# Reading mutations at a nanobody interface with a receiver domain

The starting design was a nanobody modelled against a response regulator receiver domain-containing protein from Bacteroidota. Its framework and binding loops (CDRs) cupped a target helix, while CDR3 also ran along a neighbouring loop. All structures and binding outcomes described here were computed, not measured.

Target sequence: MKVLIAEDETLLLKLLTDKFQKEDFEVIACPDGFSAIEMYDKEFPDIVITDLQMPFSNGFELIFHIRNTRESSTPIIVLSNTNIESKIITSLELGASDFIEKPFRLNELIMRVRRLINVSLVRH

Starting nanobody: EVQLVESGGGLVQPGGSLTLSCAASGSTISNKVLAWYRQAPGKKRELVAGIDADGITFYMDSVKGRFTISRDNAKNSVYLQMNSLRAEDTAVYYCTALNAPGDDSEVTLYWGQGTLVTVSS

Predicted structure:
């Protein structure tokens, strides 16, 4: 299983990378939105985890790329520092699969990732 | 909860050395990832160096070989030894601690108030 993580906070990106590798994921770690779009197209990950607020490129642009440019149903989890209703609604309308407010718990993030991957694998 | 207080910043000539110290209080740092960030005027805050709970260190490329991060869990402190300082090392330096001791713990990043380092002839 391959996870792409877009996060501009270096320590958090390292933590998430290490944790998902321990959970037997191949991790594509991206420090900004431009690299995340490039690596999504190259690696075709099974799930994407993205922050909304990154310098130079935001998580909404990544969601739009995946859903509109690539027309992909790849699960997307948004991690955000804000619980502003309009930003949550916008991310879900663009096609995010889930939204998690920071600060968060690793167990909760892993559980949501596994649930979304399991739903994606069961096709009818 | 962790409070972090930096010290040791100041004015130094190019090629000089400084040691930054960060004293932690409120809880132990022994199970935390510790780091130094810096922010120069008009620039994005960047990770300089880090050290995990097992003592594994990591550095940004421009400071490798010049800076050394260390921790002293008994003194609840983290240090940054800065050698061969350059003008581009001028910044406010922040001590940080990442709390993620287990999967059921809230992931939290704590910050100090910063200490100014100025490298100038």
């Amino acid at each position: 299983m391959k996870v792409l993580i877009a996060e501009d906070e270096t320590l958090l990106l390292k933590l998430l990378t290490d944790k998902f590798q321990k959970e037997d994921f191949e991790v594509i770690a991206c420090p900004d939105g431009f690299s995340a779009i490039e690596m999504y197209d190259k690696e075709f990950p099974d799930i994407v985890i993205t922050d909304l607020q990154m310098p130079f490129s935001n998580g909404f642009e990544l969601i739009f790329h995946i859903r509109n440019t690539r027309e992909s149903s790849t699960p997307i989890i948004v991690l955000s520092n804000t619980n502003i209703e309009s930003k949550i609604i916008t991310s879900l309308e663009l096609g995010a699969s889930d939204f998690i407010e920071k600060p968060f718990r690793l167990n909760e993030l892993i559980m949501r990732v596994r649930r979304l991957i399991n739903v994606s694998l069961v096709r009818h | 909860e962790v409070q972090l207080v930096e010290s040791g910043g100041g004015l130094v000539q190019p090629g000089g050395s400084l040691t930054l110290s960060c004293a932690a209080s409120g809880s132990t740092i022994s199970n935390k990832v510790l780091a130094w960030y810096r922010q120069a005027p008009g620039k994005k805050r960047e990770l300089v160096a880090g050290i995990d709970a097992d003592g594994i260190t990591f550095y940004m490329d421009s400071v490798k070989g010049r800076f050394t991060i260390s921790r002293d869990n008994a003194k609840n402190s983290v240090y940054l030894q800065m050698n061969s300082l350059r003008a581009e090392d001028t910044a406010v330096y922040y001590c940080t601690a990442l709390n993620a001791p287990g999967d059921d713990s809230e992931v939290t990043l704590y910050w100090g108030q910063g200490t100014l380092v100025t490298v100038s002839s």

Numbering is sequential along each chain, with no antibody scheme. Residues belong to the nanobody unless identified as the target's.

A35, Y37, F58 and L98 surrounded target L11 on the helix, while L98, A100 and V107 covered target L15. Further along, V107 and D103 formed backbone hydrogen bonds with the target's F104, L106 and N107, and D103 made a salt bridge with target K19.

## CDR3 along the target loop

The first variant combined N to D at position 99 with D to N at position 104, and was predicted to be tolerated, with no gain. N99 had lacked a steady target contact, while D104 had made a backbone hydrogen bond to target R105. The variant could not be placed reliably, so its tolerance was uncertain, and the starting design was retained.

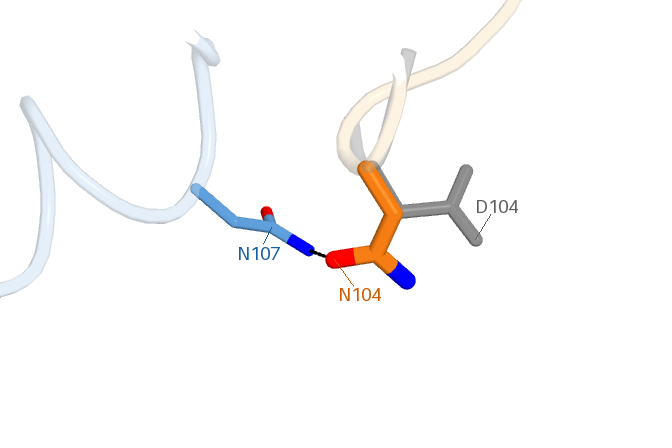
D to N at position 104 near target N107, with the old side chain gray, the new one orange and target residues blue. Dashes in these pictures mark polar contacts in a single prediction; the text follows the consensus of the predictions, so the two can differ.

Next came D to G at position 54 and E to P at position 106, whose predicted effect was positive. Position 54, in CDR2, had no lasting contact in either form. E106 had rested against target P103, whereas the proline lay against target R105. Proline restricts the backbone and may have steadied CDR3, though its contribution was not isolated. Both mutations were carried forward into the best design so far.

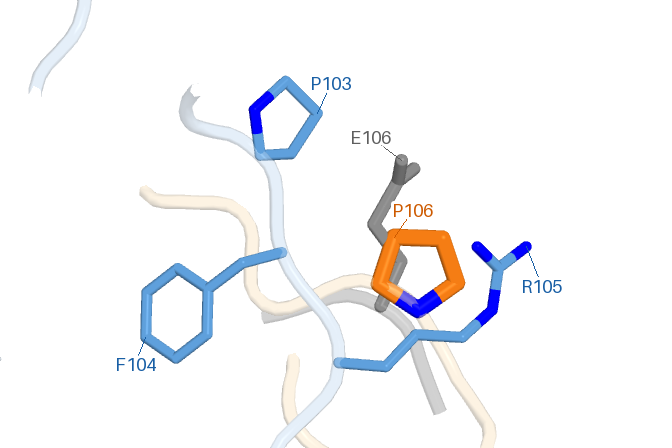
E to P at position 106, beside target P103, F104 and R105.

On that background, D to N at position 104 with P to G at position 106 was predicted to be severely damaging. D104 had hydrogen-bonded to target R105 and N107, and P106 had leaned on target R105; the variant had no dependable pose. Since N104 had appeared in a tolerated pair, suspicion fell more on glycine, which could have loosened the loop.

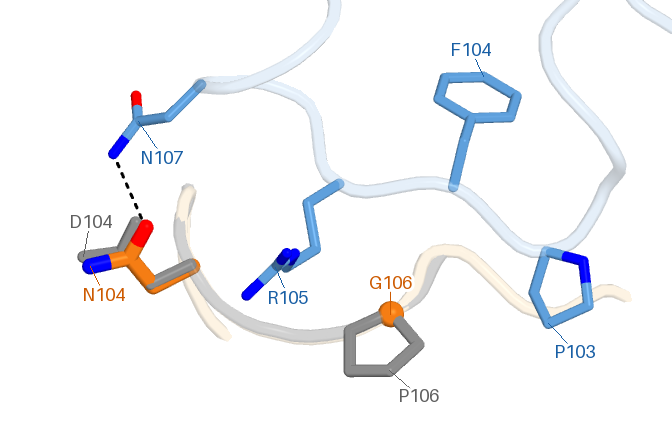
D to N at position 104 and P to G at position 106, with target P103, F104, R105 and N107.

The predicted effect of D to T at position 103 with L to Y at position 109 was negative. Threonine lacks the charge that had paired D103 with target K19, and tyrosine added bulk where L109 had only grazed target E9 and L11. Either could have mattered, but the new contacts could not be established.

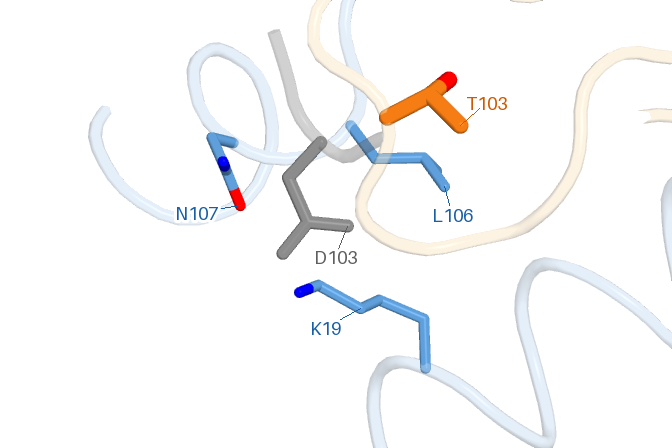
D to T at position 103, near target K19, L106 and N107.

## Around the target helix

Changing A to F at position 35 and V to Y at position 107 had a strongly negative predicted effect. A35 had sat against target L11, and V107 among target L15, F104 and L106. No convincing arrangement emerged for the variant, plausibly because aromatic rings needed more room than these sites offered.

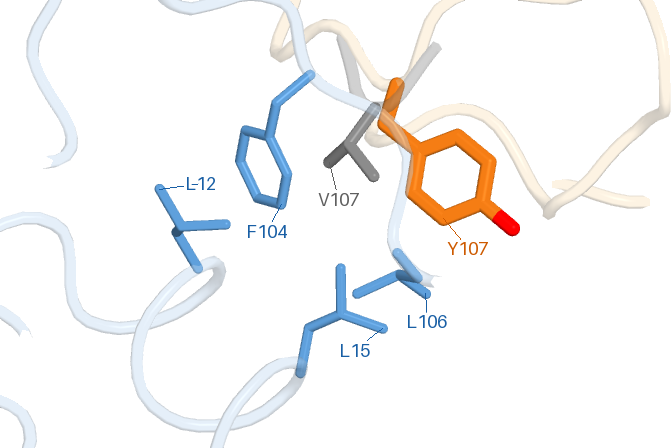
V to Y at position 107, with the variant laid onto the earlier pose beside target L12, L15, F104 and L106.

F to I at position 58 together with L to Y at position 98 was predicted to be highly damaging. F58 had covered target L11 and K14, while L98 had spanned target L11 and L15. The variant's placement was uncertain. Losing a broad ring at one site, or forcing a larger, polar-tipped one into the other, may have spoiled the fit.

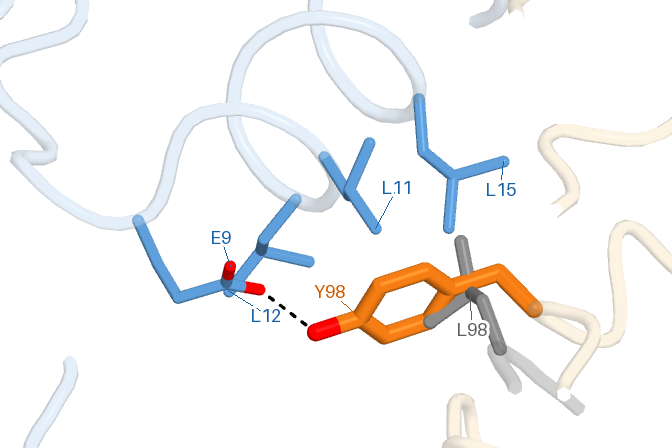
L to Y at position 98, with target E9, L11, L12 and L15.

A variant with V to T at position 33 and S to T at position 105 was predicted to be advantageous. V33 had pressed against target L11, which T33 only brushed, and position 105 stayed in light contact with target F104 and R105. Elsewhere, Y37 gained a hydrogen bond and close contact with target E9, suggesting an indirect benefit from a small shift in fit. Both threonines joined the best design so far.

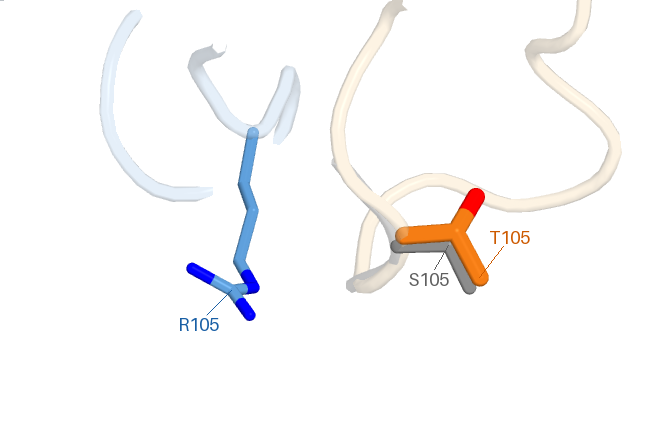
S to T at position 105, beside target R105.

For L to I at position 98 with T to L at position 105, the predicted effect was negative. I98 kept target L11 and L15 and also reached target L12, while L105 remained peripheral. However, A100 lost contact with target L15. Isoleucine branches nearer the backbone than leucine and may have disturbed neighbouring packing despite reaching another residue.

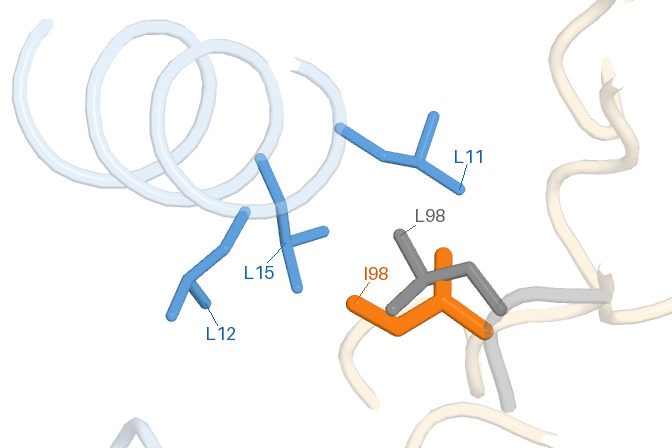
L to I at position 98, among target L11, L12 and L15.

## The middle of CDR3 and the base of CDR1

T to K at position 105 and P to G at position 106 were together predicted to be very damaging. T105 had skimmed target F104 and R105, and P106 had by now settled against target P103 and R105. No reliable pose remained. Lysine might have repelled the target arginine, but G106 had now appeared in two sharp declines, again suggesting a cost of flexibility.

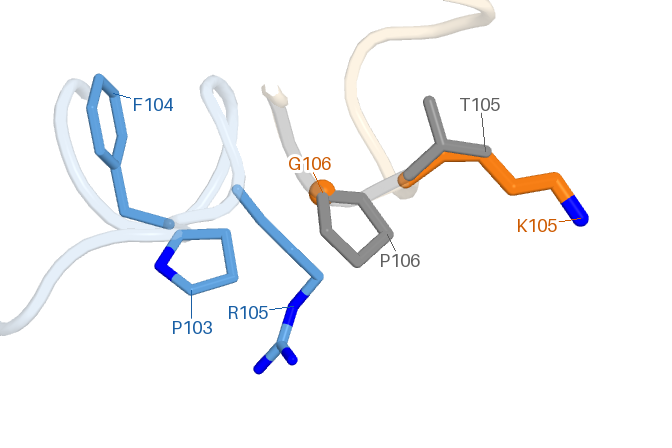
T to K at position 105 and P to G at position 106, with target P103, F104 and R105.

Pairing D to N at position 103 with T to D at position 105 gave a negative predicted effect. N103 held no steady contact, losing both the salt bridge to target K19 and the backbone bonds to target L106 and N107. A100 also left target L15. D105 stayed at the margin, so a negative charge there apparently could not replace the one at position 103.

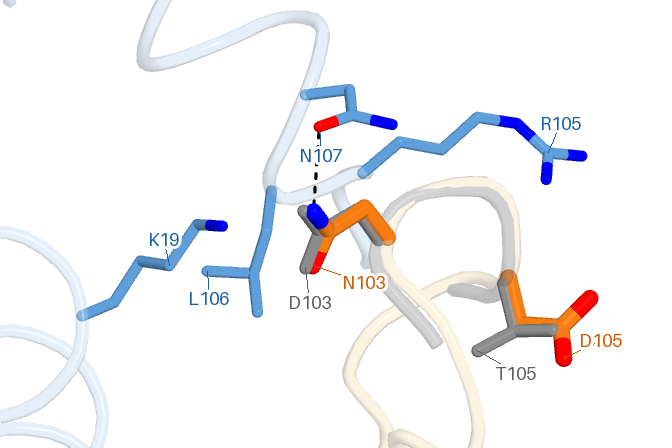
D to N at position 103 and T to D at position 105, with target K19, R105, L106 and N107.

T to V at position 33 with D to Y at position 103 was predicted to be strongly damaging. Position 33 still only brushed target L11. Y103 kept the backbone bonds, lay against target K19, E23, L106, N107 and I110, and hydrogen-bonded to target E23. Yet the salt bridge was gone and L109 lost its packing against target L11, losses that may have outweighed the broader contact.

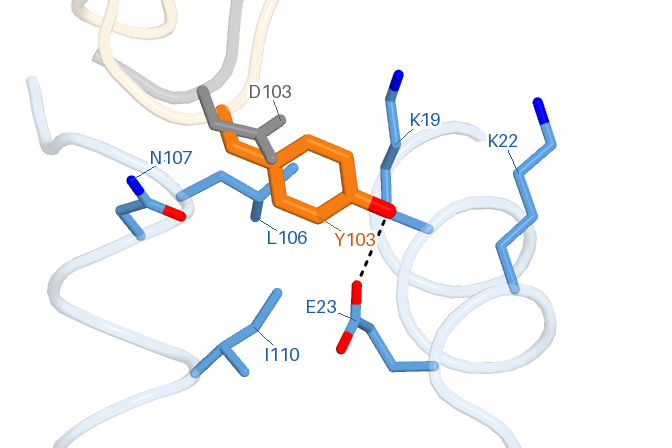
D to Y at position 103, with target K19, K22, E23, L106, N107 and I110.

The predicted effect of D to Y at position 104 with P to Q at position 106 was neutral. Y104 exchanged hydrogen bonds to target R105 and N107 for packing against the latter, and Q106 kept target P103 but not target R105. D103 also came near the like-charged target E23. Neither replaced side chain seemed indispensable, but the pair was not carried forward.

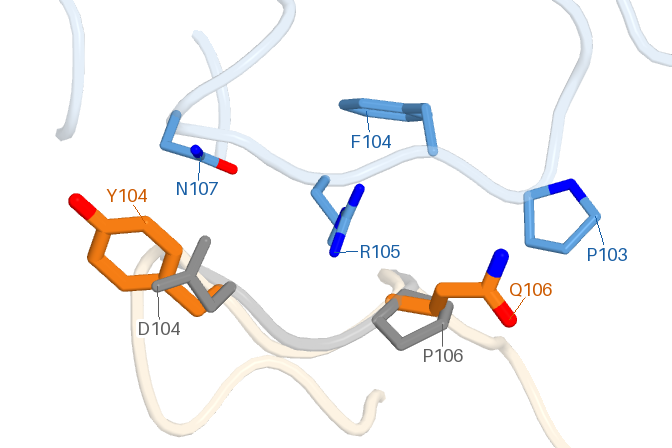
D to Y at position 104 and P to Q at position 106, with target P103, F104, R105 and N107.

When A to V at position 35 accompanied P to Q at position 106, the predicted effect was sharply negative. A35 had met target L11 and P106 had met target P103 and R105, but this variant could not be positioned with confidence. Because Q106 had just been tolerated in another pair, crowding by V35 was the likelier cause.

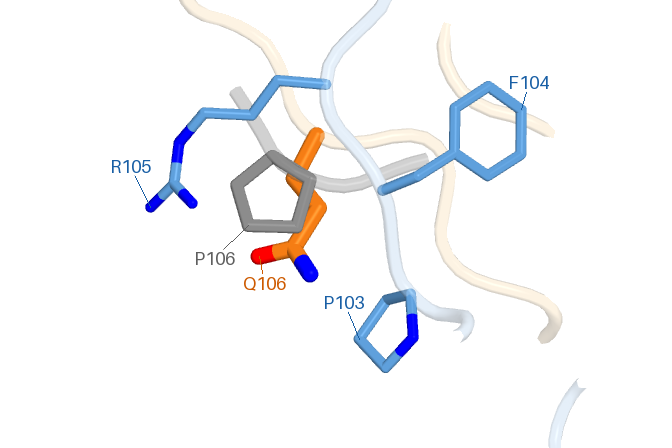
P to Q at position 106, with the variant laid onto the earlier pose beside target P103, F104 and R105.

## The rim of the interface

K to M at position 32 with G to T at position 102 was predicted to be advantageous. Neither position touched the target steadily before or after, but K44 gained packing against target P55, and D103 against target K19. Replacing glycine may have steadied CDR3, or removing a positive charge may have helped; the contacts did not settle this. The variant became the best design so far.

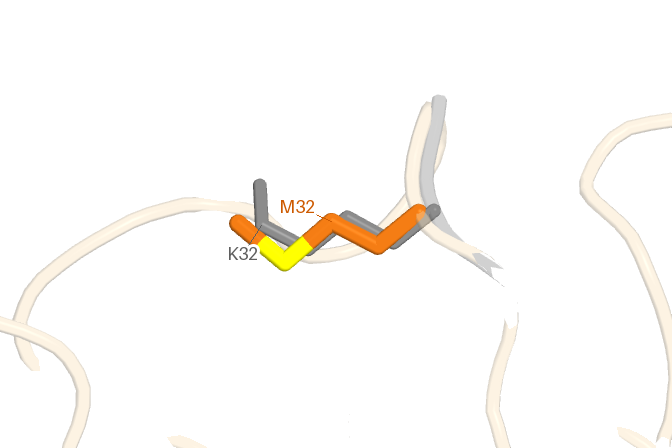
K to M at position 32, with no target residue close enough to be drawn.

T to S at position 28 with M to Y at position 32 had a negative predicted effect. Both positions remained without steady target contacts, and R45 even gained a salt bridge with target E9. The contacts did not explain the decline.

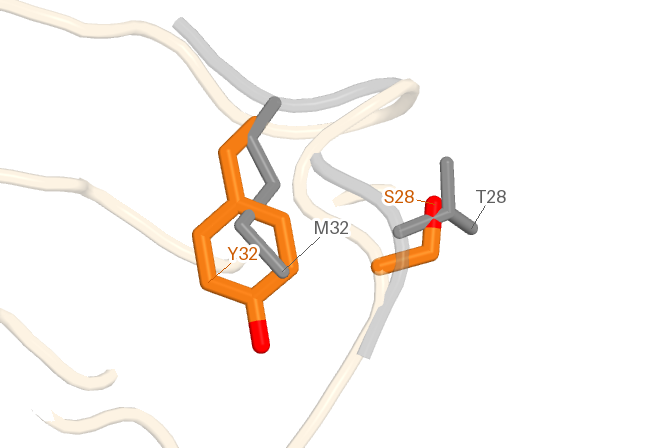
T to S at position 28 and M to Y at position 32, with no target residue close enough to be drawn.

## CDR3 and its neighbours across the helix

Introducing T to P at position 33 and D to G at position 103 was predicted to be damaging. P33 grazed target L11 as threonine had. G103 preserved the backbone bonds but lost the salt bridge and packing. Meanwhile, Y37 gave up its contacts with target E9 and its hydrogen bond to the backbone of target L11, bonding instead to that of target T10. Either disturbance could have contributed.

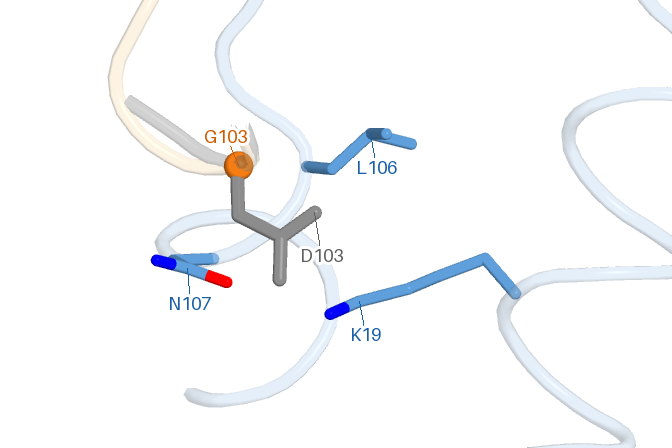
D to G at position 103, near target K19, L106 and N107.

A large negative effect was predicted for A to F at position 100 with L to K at position 109. A100 had touched target L15, and L109 target E9 and L11. The variant gave no trustworthy pose. Phenylalanine may have crowded the helix, while lysine, despite the nearby target glutamate, may have suited the greasy contact poorly.

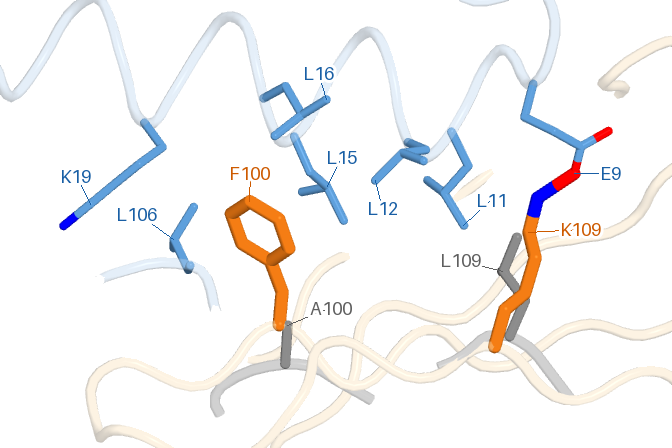
A to F at position 100 and L to K at position 109, with target residues including E9, L11, L15 and K19.

L to Y at position 98 with D to S at position 104 was predicted to be severely damaging. L98 had bridged target L11 and L15, and D104 had bonded to target R105 and N107; the new contacts were unresolved. Position 104 had accepted other residues, whereas both Y98 variants fared very poorly, pointing to tyrosine as the probable cause.

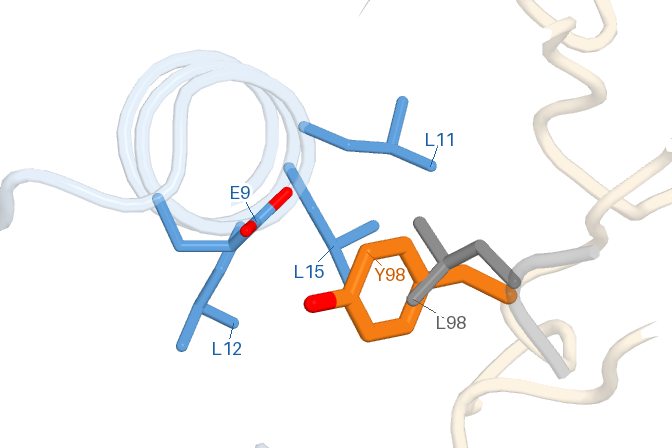
L to Y at position 98, beside target E9, L11, L12 and L15.

## The whole interface

The best design overall carried K to M at position 32, V to T at 33, D to G at 54, G to T at 102, S to T at 105 and E to P at 106. Their combined predicted effect was strongly positive relative to the start, with moderate confidence in the modelled interface.

Final nanobody: EVQLVESGGGLVQPGGSLTLSCAASGSTISNMTLAWYRQAPGKKRELVAGIDAGGITFYMDSVKGRFTISRDNAKNSVYLQMNSLRAEDTAVYYCTALNAPTDDTPVTLYWGQGTLVTVSS

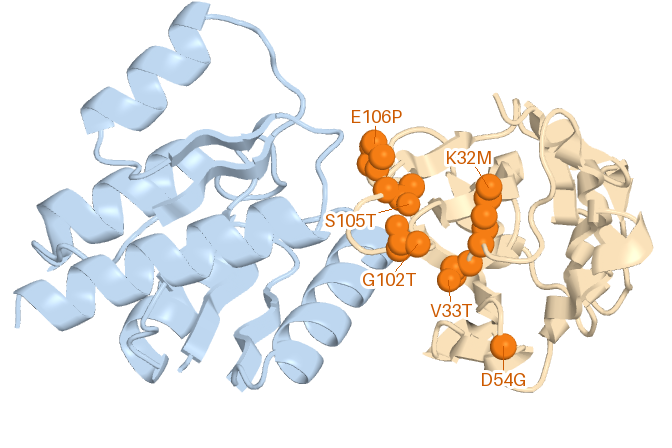
The final complex, with the target pale blue, the nanobody pale orange and side chains that differ from the start as orange spheres.

The predictions favor a close hydrophobic fit around target L11 and L15: small alanines at 35 and 100, aliphatic L98, V107 and L109, and aromatic F58 and Y37, the latter also bonding to target E9. They favor aspartate at 103, facing target K19, alongside backbone pairing of CDR3 with target F104, L106 and N107. Proline appears to suit position 106, with glutamine a possible alternative, and position 104 seems more permissive.

Because mutations came in pairs, these preferences remain inferences. They argue against extra bulk facing the helix, especially at 35 and 98, against glycine at 106, and against removing the charge at 103. Above all, the predictions favor preserving the hydrophobic centre and the salt bridge while adjusting the loop residues around them.